# Fitting a minibinder to DnaJ

How can a small helical protein cover exposed hydrophobic side chains while accommodating the charged and polar groups between them? That is the problem posed by this site on the molecular chaperone DnaJ from an unclassified Sphingopyxis. All structures and binding outcomes here are computed, not measured.

The target, possibly a single domain: MTDLQFTDRYAALGMAPPDPATMCHGQCEGTGVYPIHKDDGSLTEAERAAWEAAEKAAPDEDGWHFIKCADCNGTGKSAAAHG

The starting 88-residue binder: SKLSRSQKRFLKSVIRALEKDPNAVEKILRGMSIEHAKLFAGSSKKAKYFAALVLRRQGDPDARLTSNNKFFAVRFMKKVAKEKLAAQ

Structure prediction before any mutation:
């Protein structure tokens, strides 16, 4: 896929293309957060706890919450070297 | 709003495929046309996150869906497809 085709696809869906050199490649797709559902059998204990905390703070009728991505600590950017 | 015959056929096929095998979701994301992907586009956080999943899979053949992302994509696509078909 050429750079023009790549950018055109993002624009077609109303999205700004991310910078692949700096975006988080974890579950959040570069956004810093990702959606989890109460009925997802694959949730880790940490994810279930985060879901419960979010539900307590602001209940969602459909059972969804966006939780912080641990890979980037919510920033949406790749982890920098610890320094 | 009004769906074309092609759009209705696509949405029905998505529902059938995902009810038969939820693991088909990644192939659907990689193979759908941009015009079909627009059926799921919107300003909500869920719609924007779904668009990111589609665009990443179409731009990088090695970018696999995680378990959480599969669960989200399957539920989101089925819900939107059913809502759009019901509005017809």
């Amino acid at each position: 896929m050429t750079d023009l085709q790549f950018t055109d696809r993002y624009a077609a869906l109303g999205m700004a293309p991310p910078d692949p050199a700096t975006m988080c490649h974890g579950q959040c797709e570069g956004t810093g957060v990702y959606p989890i559902h109460k009925d997802d059998g694959s949730l880790t204990e940490a994810e279930r706890a985060a879901w419960e905390a979010a539900e307590k703070a602001a209940p969602d009728e459909d059972g969804w919450h966006f939780i912080k991505c641990a890979d980037c600590n919510g920033t949406g950017k790749s982890a920098a070297a610890h320094g | 709003s009004k769906l074309s015959r092609s759009q209705k056929r696509f949405l029905k096929s998505v529902i059938r495929a995902l009810e038969k095998d939820p693991n088909a979701v990644e192939k659907i994301l990689r193979g759908m046309s941009i015009e079909h992907a627009k059926l799921f586009a919107g300003s909500s956080k869920k719609a924007k996150y779904f668009a990111a999943l589609v665009l990443r899979r179409q731009g990088d053949p090695d970018a696999r869906l995680t378990s959480n992302n599969k669960f989200f994509a399957v539920r989101f696509m089925k819900k939107v497809a059913k809502e759009k078909l019901a509005a017809q």

Each candidate is made from the parent, the best design so far. Target residues are marked as the target's or DnaJ's; all others belong to the binder.

## 1. T66V

T66, in a loop, rests against target Q27. What is the predicted effect of T66V on binding?

Decline, and a large one. The binder can no longer be placed reliably. Valine keeps threonine's shape but lacks its hydroxyl, suggesting that this position needs some polarity.

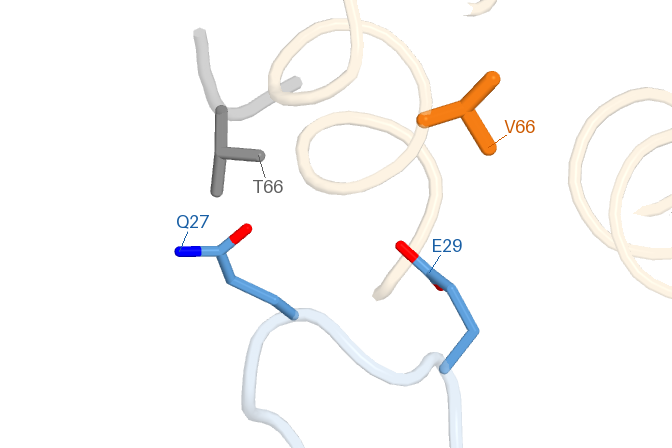
T66V laid onto the parent's pose, with the old side chain gray, the new one orange, and target Q27 and E29 blue. These views use one predicted model apiece and draw its polar contacts as dashes; the discussion ignores those that don't recur across predictions.

## 2. R57K

R57, on helix 4, forms a salt bridge with target E29. Is R57K predicted to bind more strongly than the parent?

No, more weakly. K57 finds no lasting partner, and neighboring R56 loses its hydrogen bond to target H25. The charge is unchanged, so arginine's reach and geometry probably matter.

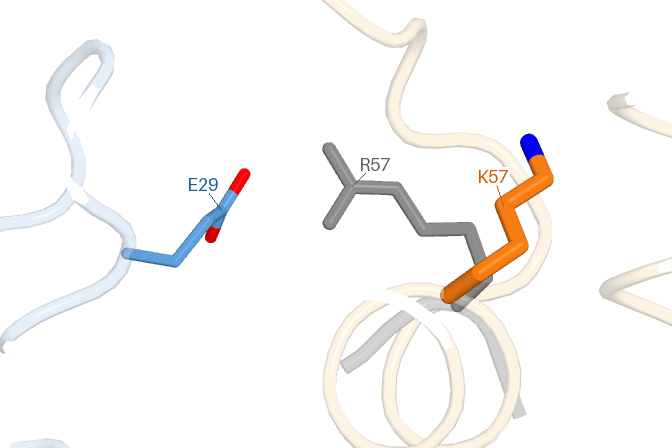
R57K beside target E29.

## 3. Y49F

Y49, on helix 4, lies against target C28, E29, Y34, P35 and F66, and hydrogen-bonds to the backbone of target Q27. Does Y49F gain or lose predicted affinity?

It gains, and becomes the parent. F49 gives up the hydrogen bond but keeps the same packing partners. Perhaps that bond did not repay the cost of taking the hydroxyl out of water.

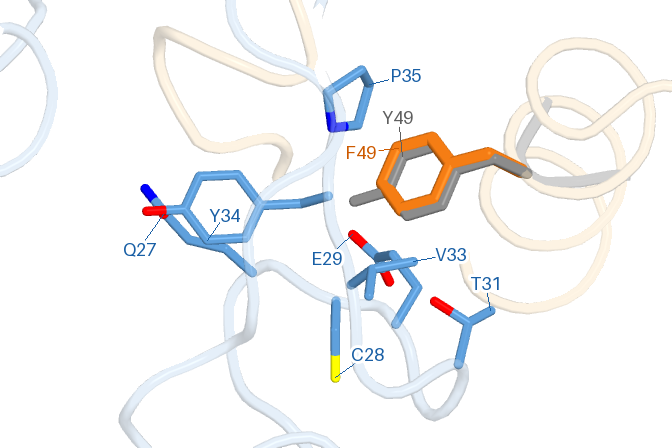
Y49F among target Q27, C28, E29, Y34 and P35.

## 4. K46R+K48L+Q58L

Along helix 4, K46 touches target W64 and F66, K48 touches target M15, and Q58 hydrogen-bonds to target R9. What is the computed consequence of K46R+K48L+Q58L for binding?

A steep decline, leaving no dependable model of the complex. Losing a charge and a hydrogen-bonding amide may contribute, but the mutations cannot be judged separately.

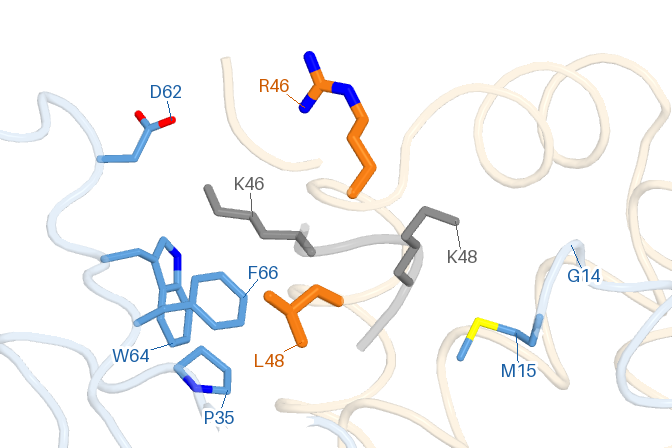
K46R and K48L laid onto the parent's pose, near target M15, W64 and F66.

## 5. G59K+N68T

G59, on helix 4, only grazes target M1. N68, on helix 5, touches target Y34 and hydrogen-bonds to target D40. Is G59K+N68T modelled as a stronger binder?

Yes, stronger, and both mutations carry forward. K59 forms a salt bridge with target D3 and lies against target F6, which L55 now also reaches. T68 keeps only the contact with target Y34. The new charge pair is a plausible cause, though neither mutation is tested alone.

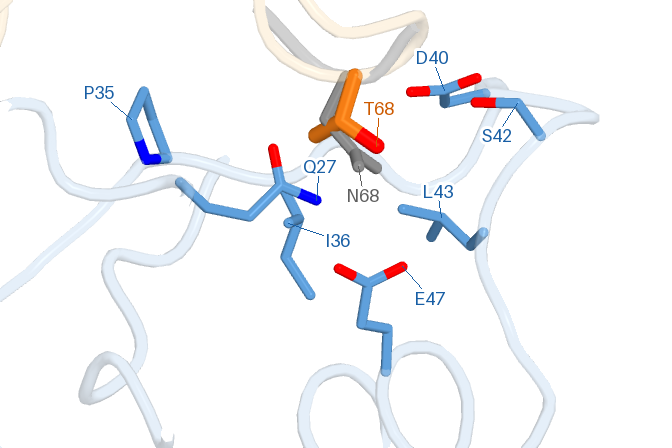
N68T with target Q27, P35, I36 and D40.

## 6. F49M+L55F+Q58M

F49 sits in the patch that includes target Y34 and F66. L55, also on helix 4, meets target F6, R9, Y10, L13 and M15, while Q58 now touches target F6. Does predicted affinity rise or fall with F49M+L55F+Q58M?

It falls. M49 loses target F66, F55 loses target M15, and M58 has no consistent partner. These surfaces seem to require particular shapes as well as hydrophobicity.

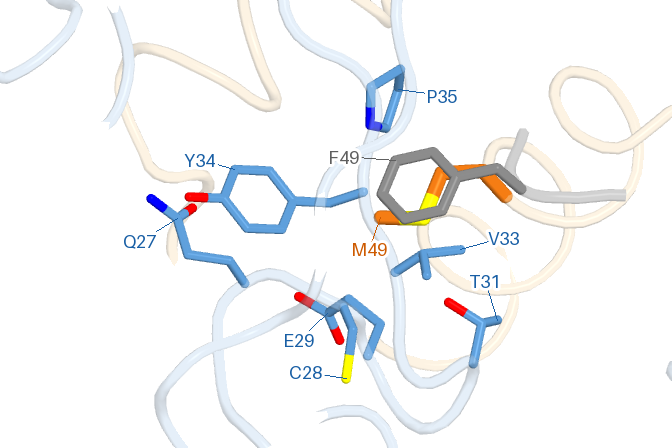
F49M among target C28, E29, Y34 and P35.

## 7. T68H+N69W+R75T

On helix 5, T68 touches target Y34, N69 hydrogen-bonds to the backbone of target Q27, and R75 lies against target W64. How would you sum up the predicted effect of T68H+N69W+R75T?

A large decline, despite new contacts. H68 hydrogen-bonds to target E47, and W69 spreads over target C28, E29, Y34 and P35. Meanwhile F49 loses target C28 and E29, so the tryptophan may be competing for a surface that was already well covered.

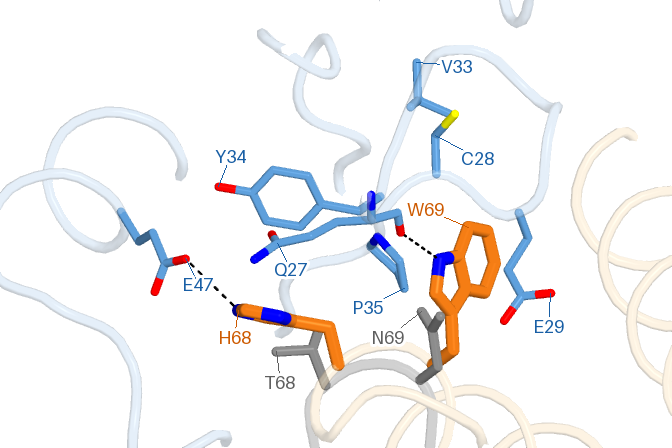
T68H and N69W near target C28, E29, Y34, P35 and E47.

## 8. L29V+I34L+A51V

L29, on helix 2, makes no sustained contact. I34, on helix 3, touches target R9, A12 and L13, and A51, on helix 4, touches target L13 and M15. Is L29V+I34L+A51V expected to bind more tightly than the parent?

Yes, and it becomes the new parent. The mutated positions keep their partners, while K38 shifts to target L13 and R56 now hydrogen-bonds to the backbone of target H25. A snugger fit around target L13 is plausible, but this candidate alone cannot assign credit.

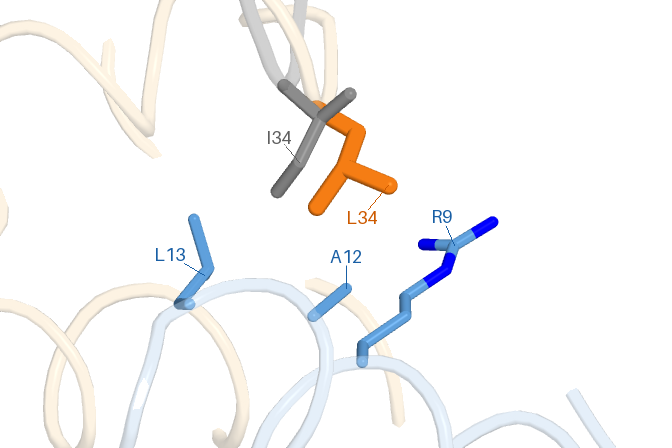
I34L beside target R9, A12 and L13.

## 9. F71R

F71, on helix 5, rests against target H37, D39, D40 and W64. Does F71R gain or lose modelled affinity?

It loses. R71 forms a salt bridge with target D40, but the ring's packing disappears, and T66 and T68 lose contacts too. An exposed charge pair apparently cannot replace that broad aromatic contact.

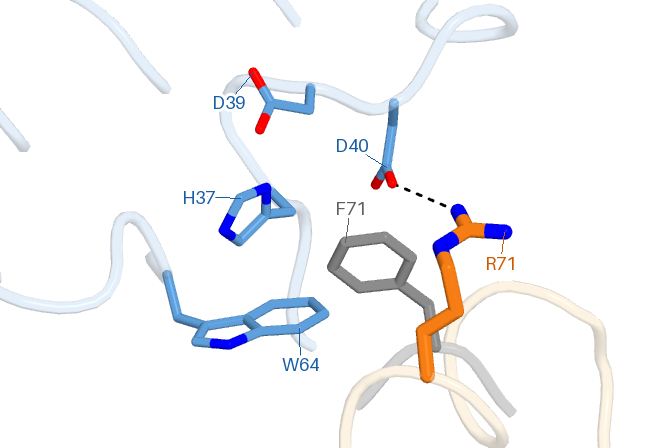
F71R with target H37, D39, D40 and W64.

## 10. K45F+K59I+N69D

K45, on helix 4, touches target F66. K59 meets target M1 and F6 and pairs with target D3, while N69 hydrogen-bonds to DnaJ's E29 and Q27 backbone. What does K45F+K59I+N69D do to predicted binding?

It weakens it greatly, and no trustworthy pose emerges. Removing two positive charges and adding a carboxylate near target E29 probably suits this acidic surface poorly.

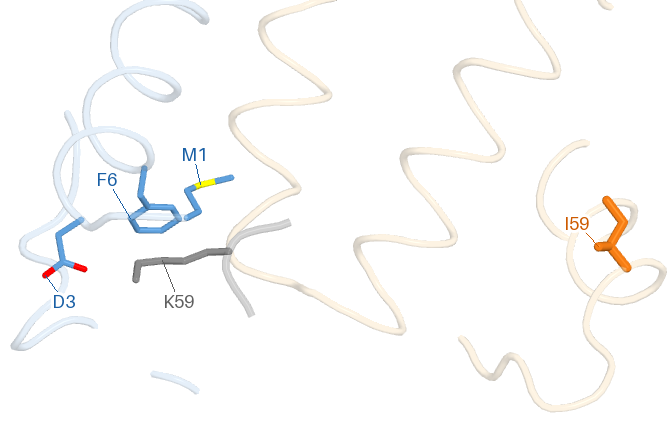
K59I laid onto the parent's pose, near target M1, D3 and F6.

## 11. K45Q

K45 lies against the ring of target F66. Is K45Q a stronger binder in the prediction?

No, weaker. Q45 still touches that ring, while distant K59 loses some packing against target M1 and D3. The lost positive charge may matter, but the local contacts do not explain the result.

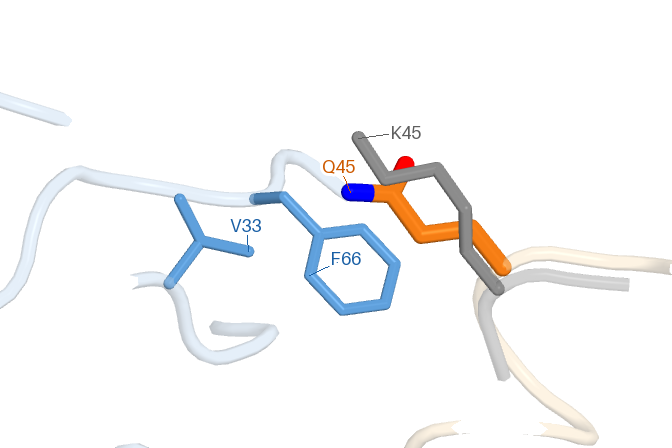
K45Q beside target V33 and F66.

## 12. L55I+R75T

L55 contacts target F6, R9, Y10 and L13, and R75 contacts target W64. Does L55I+R75T raise or lower computed affinity?

It lowers it sharply. Both positions keep their partners, although N69 loses its bond to the backbone of target Q27. That hardly explains so large a drop. Both new residues branch at the beta carbon, which might strain their helices at these positions.

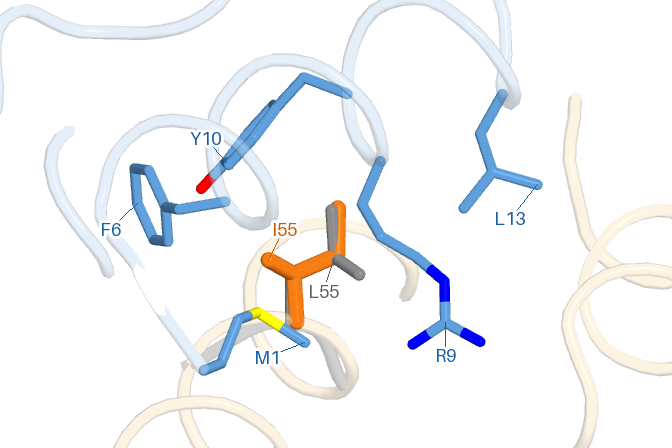
L55I among target F6, R9, Y10 and L13.

## 13. V51A+T68N+N69Q

V51 touches target L13 and M15, T68 touches target Y34, and N69 bonds to target Q27 and E29. How is V51A+T68N+N69Q predicted to bind relative to the parent?

Worse. A51 and Q69 retain their partners, while N68 trades target Y34 for hydrogen bonds to target Q27 and D40. The added polar bonds may not make up for reduced nonpolar packing.

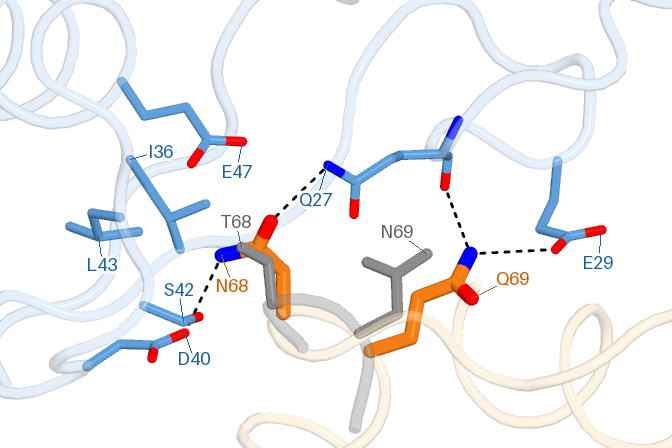
T68N and N69Q near target Q27, E29 and D40.

## 14. L53I+N69V+F71V

L53, on helix 4, touches target E29. N69 bonds to target Q27 and E29, and F71 covers target H37, D39, D40 and W64. Is L53I+N69V+F71V computed to bind more strongly?

No, far more weakly. I53 keeps its contact, but V69 has no regular partner and V71 reaches only target W64. Lost hydrogen bonds and lost ring packing probably combine to loosen helix 5 from the target.

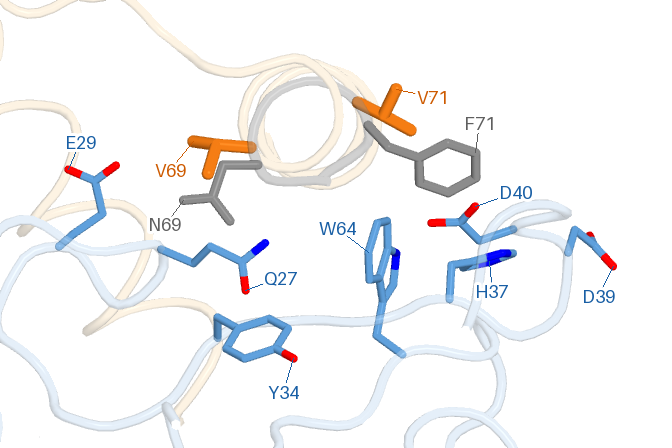
N69V and F71V with target Q27, E29, H37, D40 and W64.

## 15. V51A

V51 sits against target L13 and M15. Does V51A alone gain or lose predicted affinity?

It loses. Alanine touches the same residues but presumably fills the space less completely. This reversal isolates position 51 and suggests that valine contributed to the gain in candidate 8.

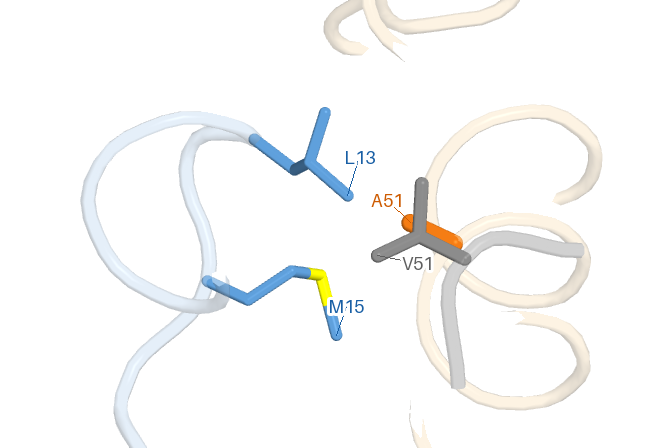
V51A beside target L13 and M15.

## 16. T66S

In this parent, T66 both touches and hydrogen-bonds to target Q27. What change in binding is predicted for T66S?

Essentially none, so the parent stays. Serine loses the packing but keeps the hydrogen bond. Set beside T66V, made in an earlier parent, this suggests that the hydroxyl matters more than the methyl group.

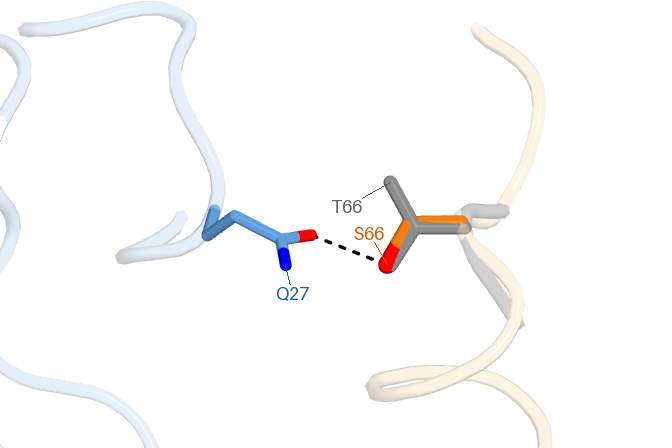
T66S beside target Q27.

## 17. K59I+T66Q+S67Q

K59 pairs with target D3 and touches target M1 and F6. T66 bonds to target Q27, and S67, on helix 5, just brushes target D40 and S42. Is K59I+T66Q+S67Q expected to be the stronger binder?

No, the weaker. I59 touches target F6 and M23 but cannot form the salt bridge, Q66 meets target Q27 without a hydrogen bond, and Q67 rests on target S42. The missing polar interactions are a likely cause.

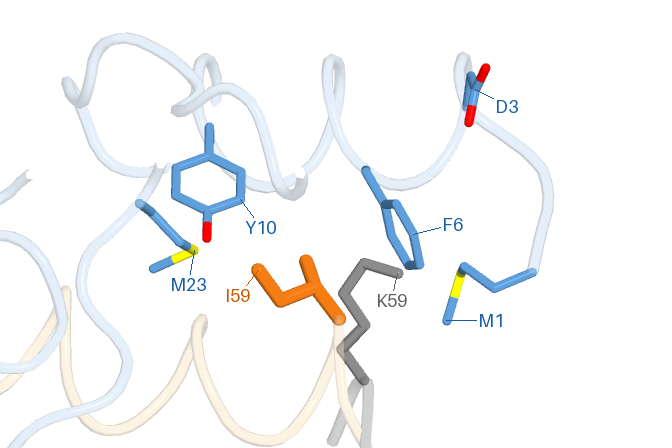
K59I among target M1, D3, F6 and M23.

## 18. A37L+K48R+R56M

A37, on helix 3, touches target L13, and K48 touches target M15. R56 lies along target M23, H25 and E29, bonding to the histidine's backbone and pairing with the glutamate. Does A37L+K48R+R56M gain or lose modelled affinity?

Neither, and the parent is kept. L37 and R48 hold the same partners. M56 loses the polar bonds but preserves the packing and adds target F6. A long, flexible chain may do much of arginine's job, though the other mutations could be masking a cost.

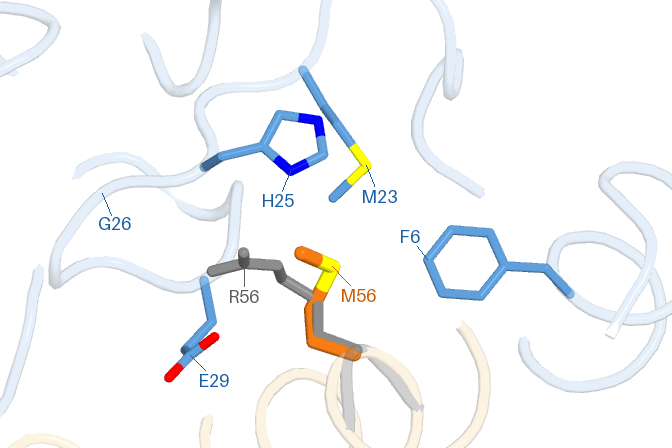
R56M among target F6, M23, H25 and E29.

## 19. R56Y

R56 again starts with its packing, its hydrogen bond to the backbone of target H25 and its salt bridge to target E29. What is the predicted consequence of R56Y?

A large decline, with no reliable placement of the binder. Since methionine is tolerated in candidate 18, the rigid, bulky ring is a likelier cause than lost charge alone.

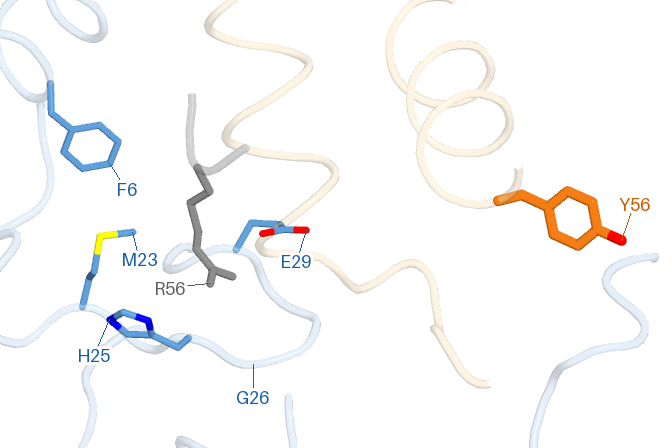
R56Y laid onto the parent's pose, near target F6, M23, H25 and E29.

## What this target wants from a binder

The best design is candidate 8, which carries L29V+I34L+Y49F+A51V+G59K+N68T. Its interface is confidently modelled, and it is predicted to bind far better than the start.

Its sequence: SKLSRSQKRFLKSVIRALEKDPNAVEKIVRGMSLEHAKLFAGSSKKAKFFVALVLRRQKDPDARLTSTNKFFAVRFMKKVAKEKLAAQ

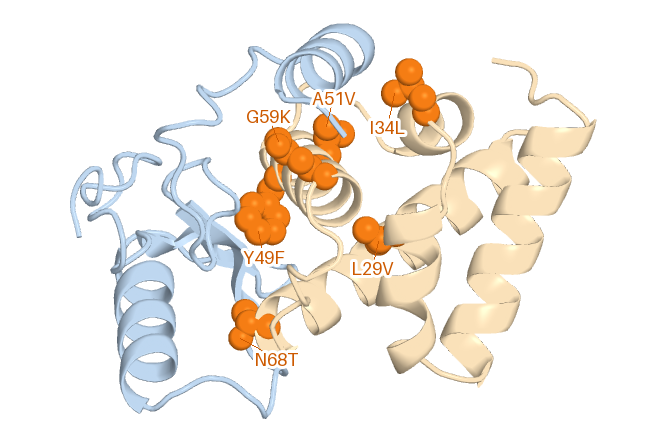
The final complex, with the target pale blue, the binder pale orange, and side chains that differ from the start as orange spheres.

Helix 4 carries much of the interface. The predictions favor phenylalanine at 49 against target Y34, P35 and F66, and valine over alanine at 51 against target L13 and M15. L34 and L55 also cover target L13, though neither position is tested alone.

They also favor positive side chains along this helix: arginine at 57 for target E29, lysine at 45 and, on evidence from combined mutations, lysine at 59 for target D3. Position 56 appears to need length and flexibility.

In the loop and helix 5, the favored arrangement is a small hydroxyl-bearing residue at 66 for target Q27 and phenylalanine at 71, with F72 and R75 joining it against target W64. T68 and the hydrogen-bonding N69 have less direct support.

The predictions argue against valine at 66, tyrosine at 56 and trading the ring at 71 for a charge. Bulky, acidic or nonpolar replacements at 69 are also suspect, although each appears only alongside other mutations.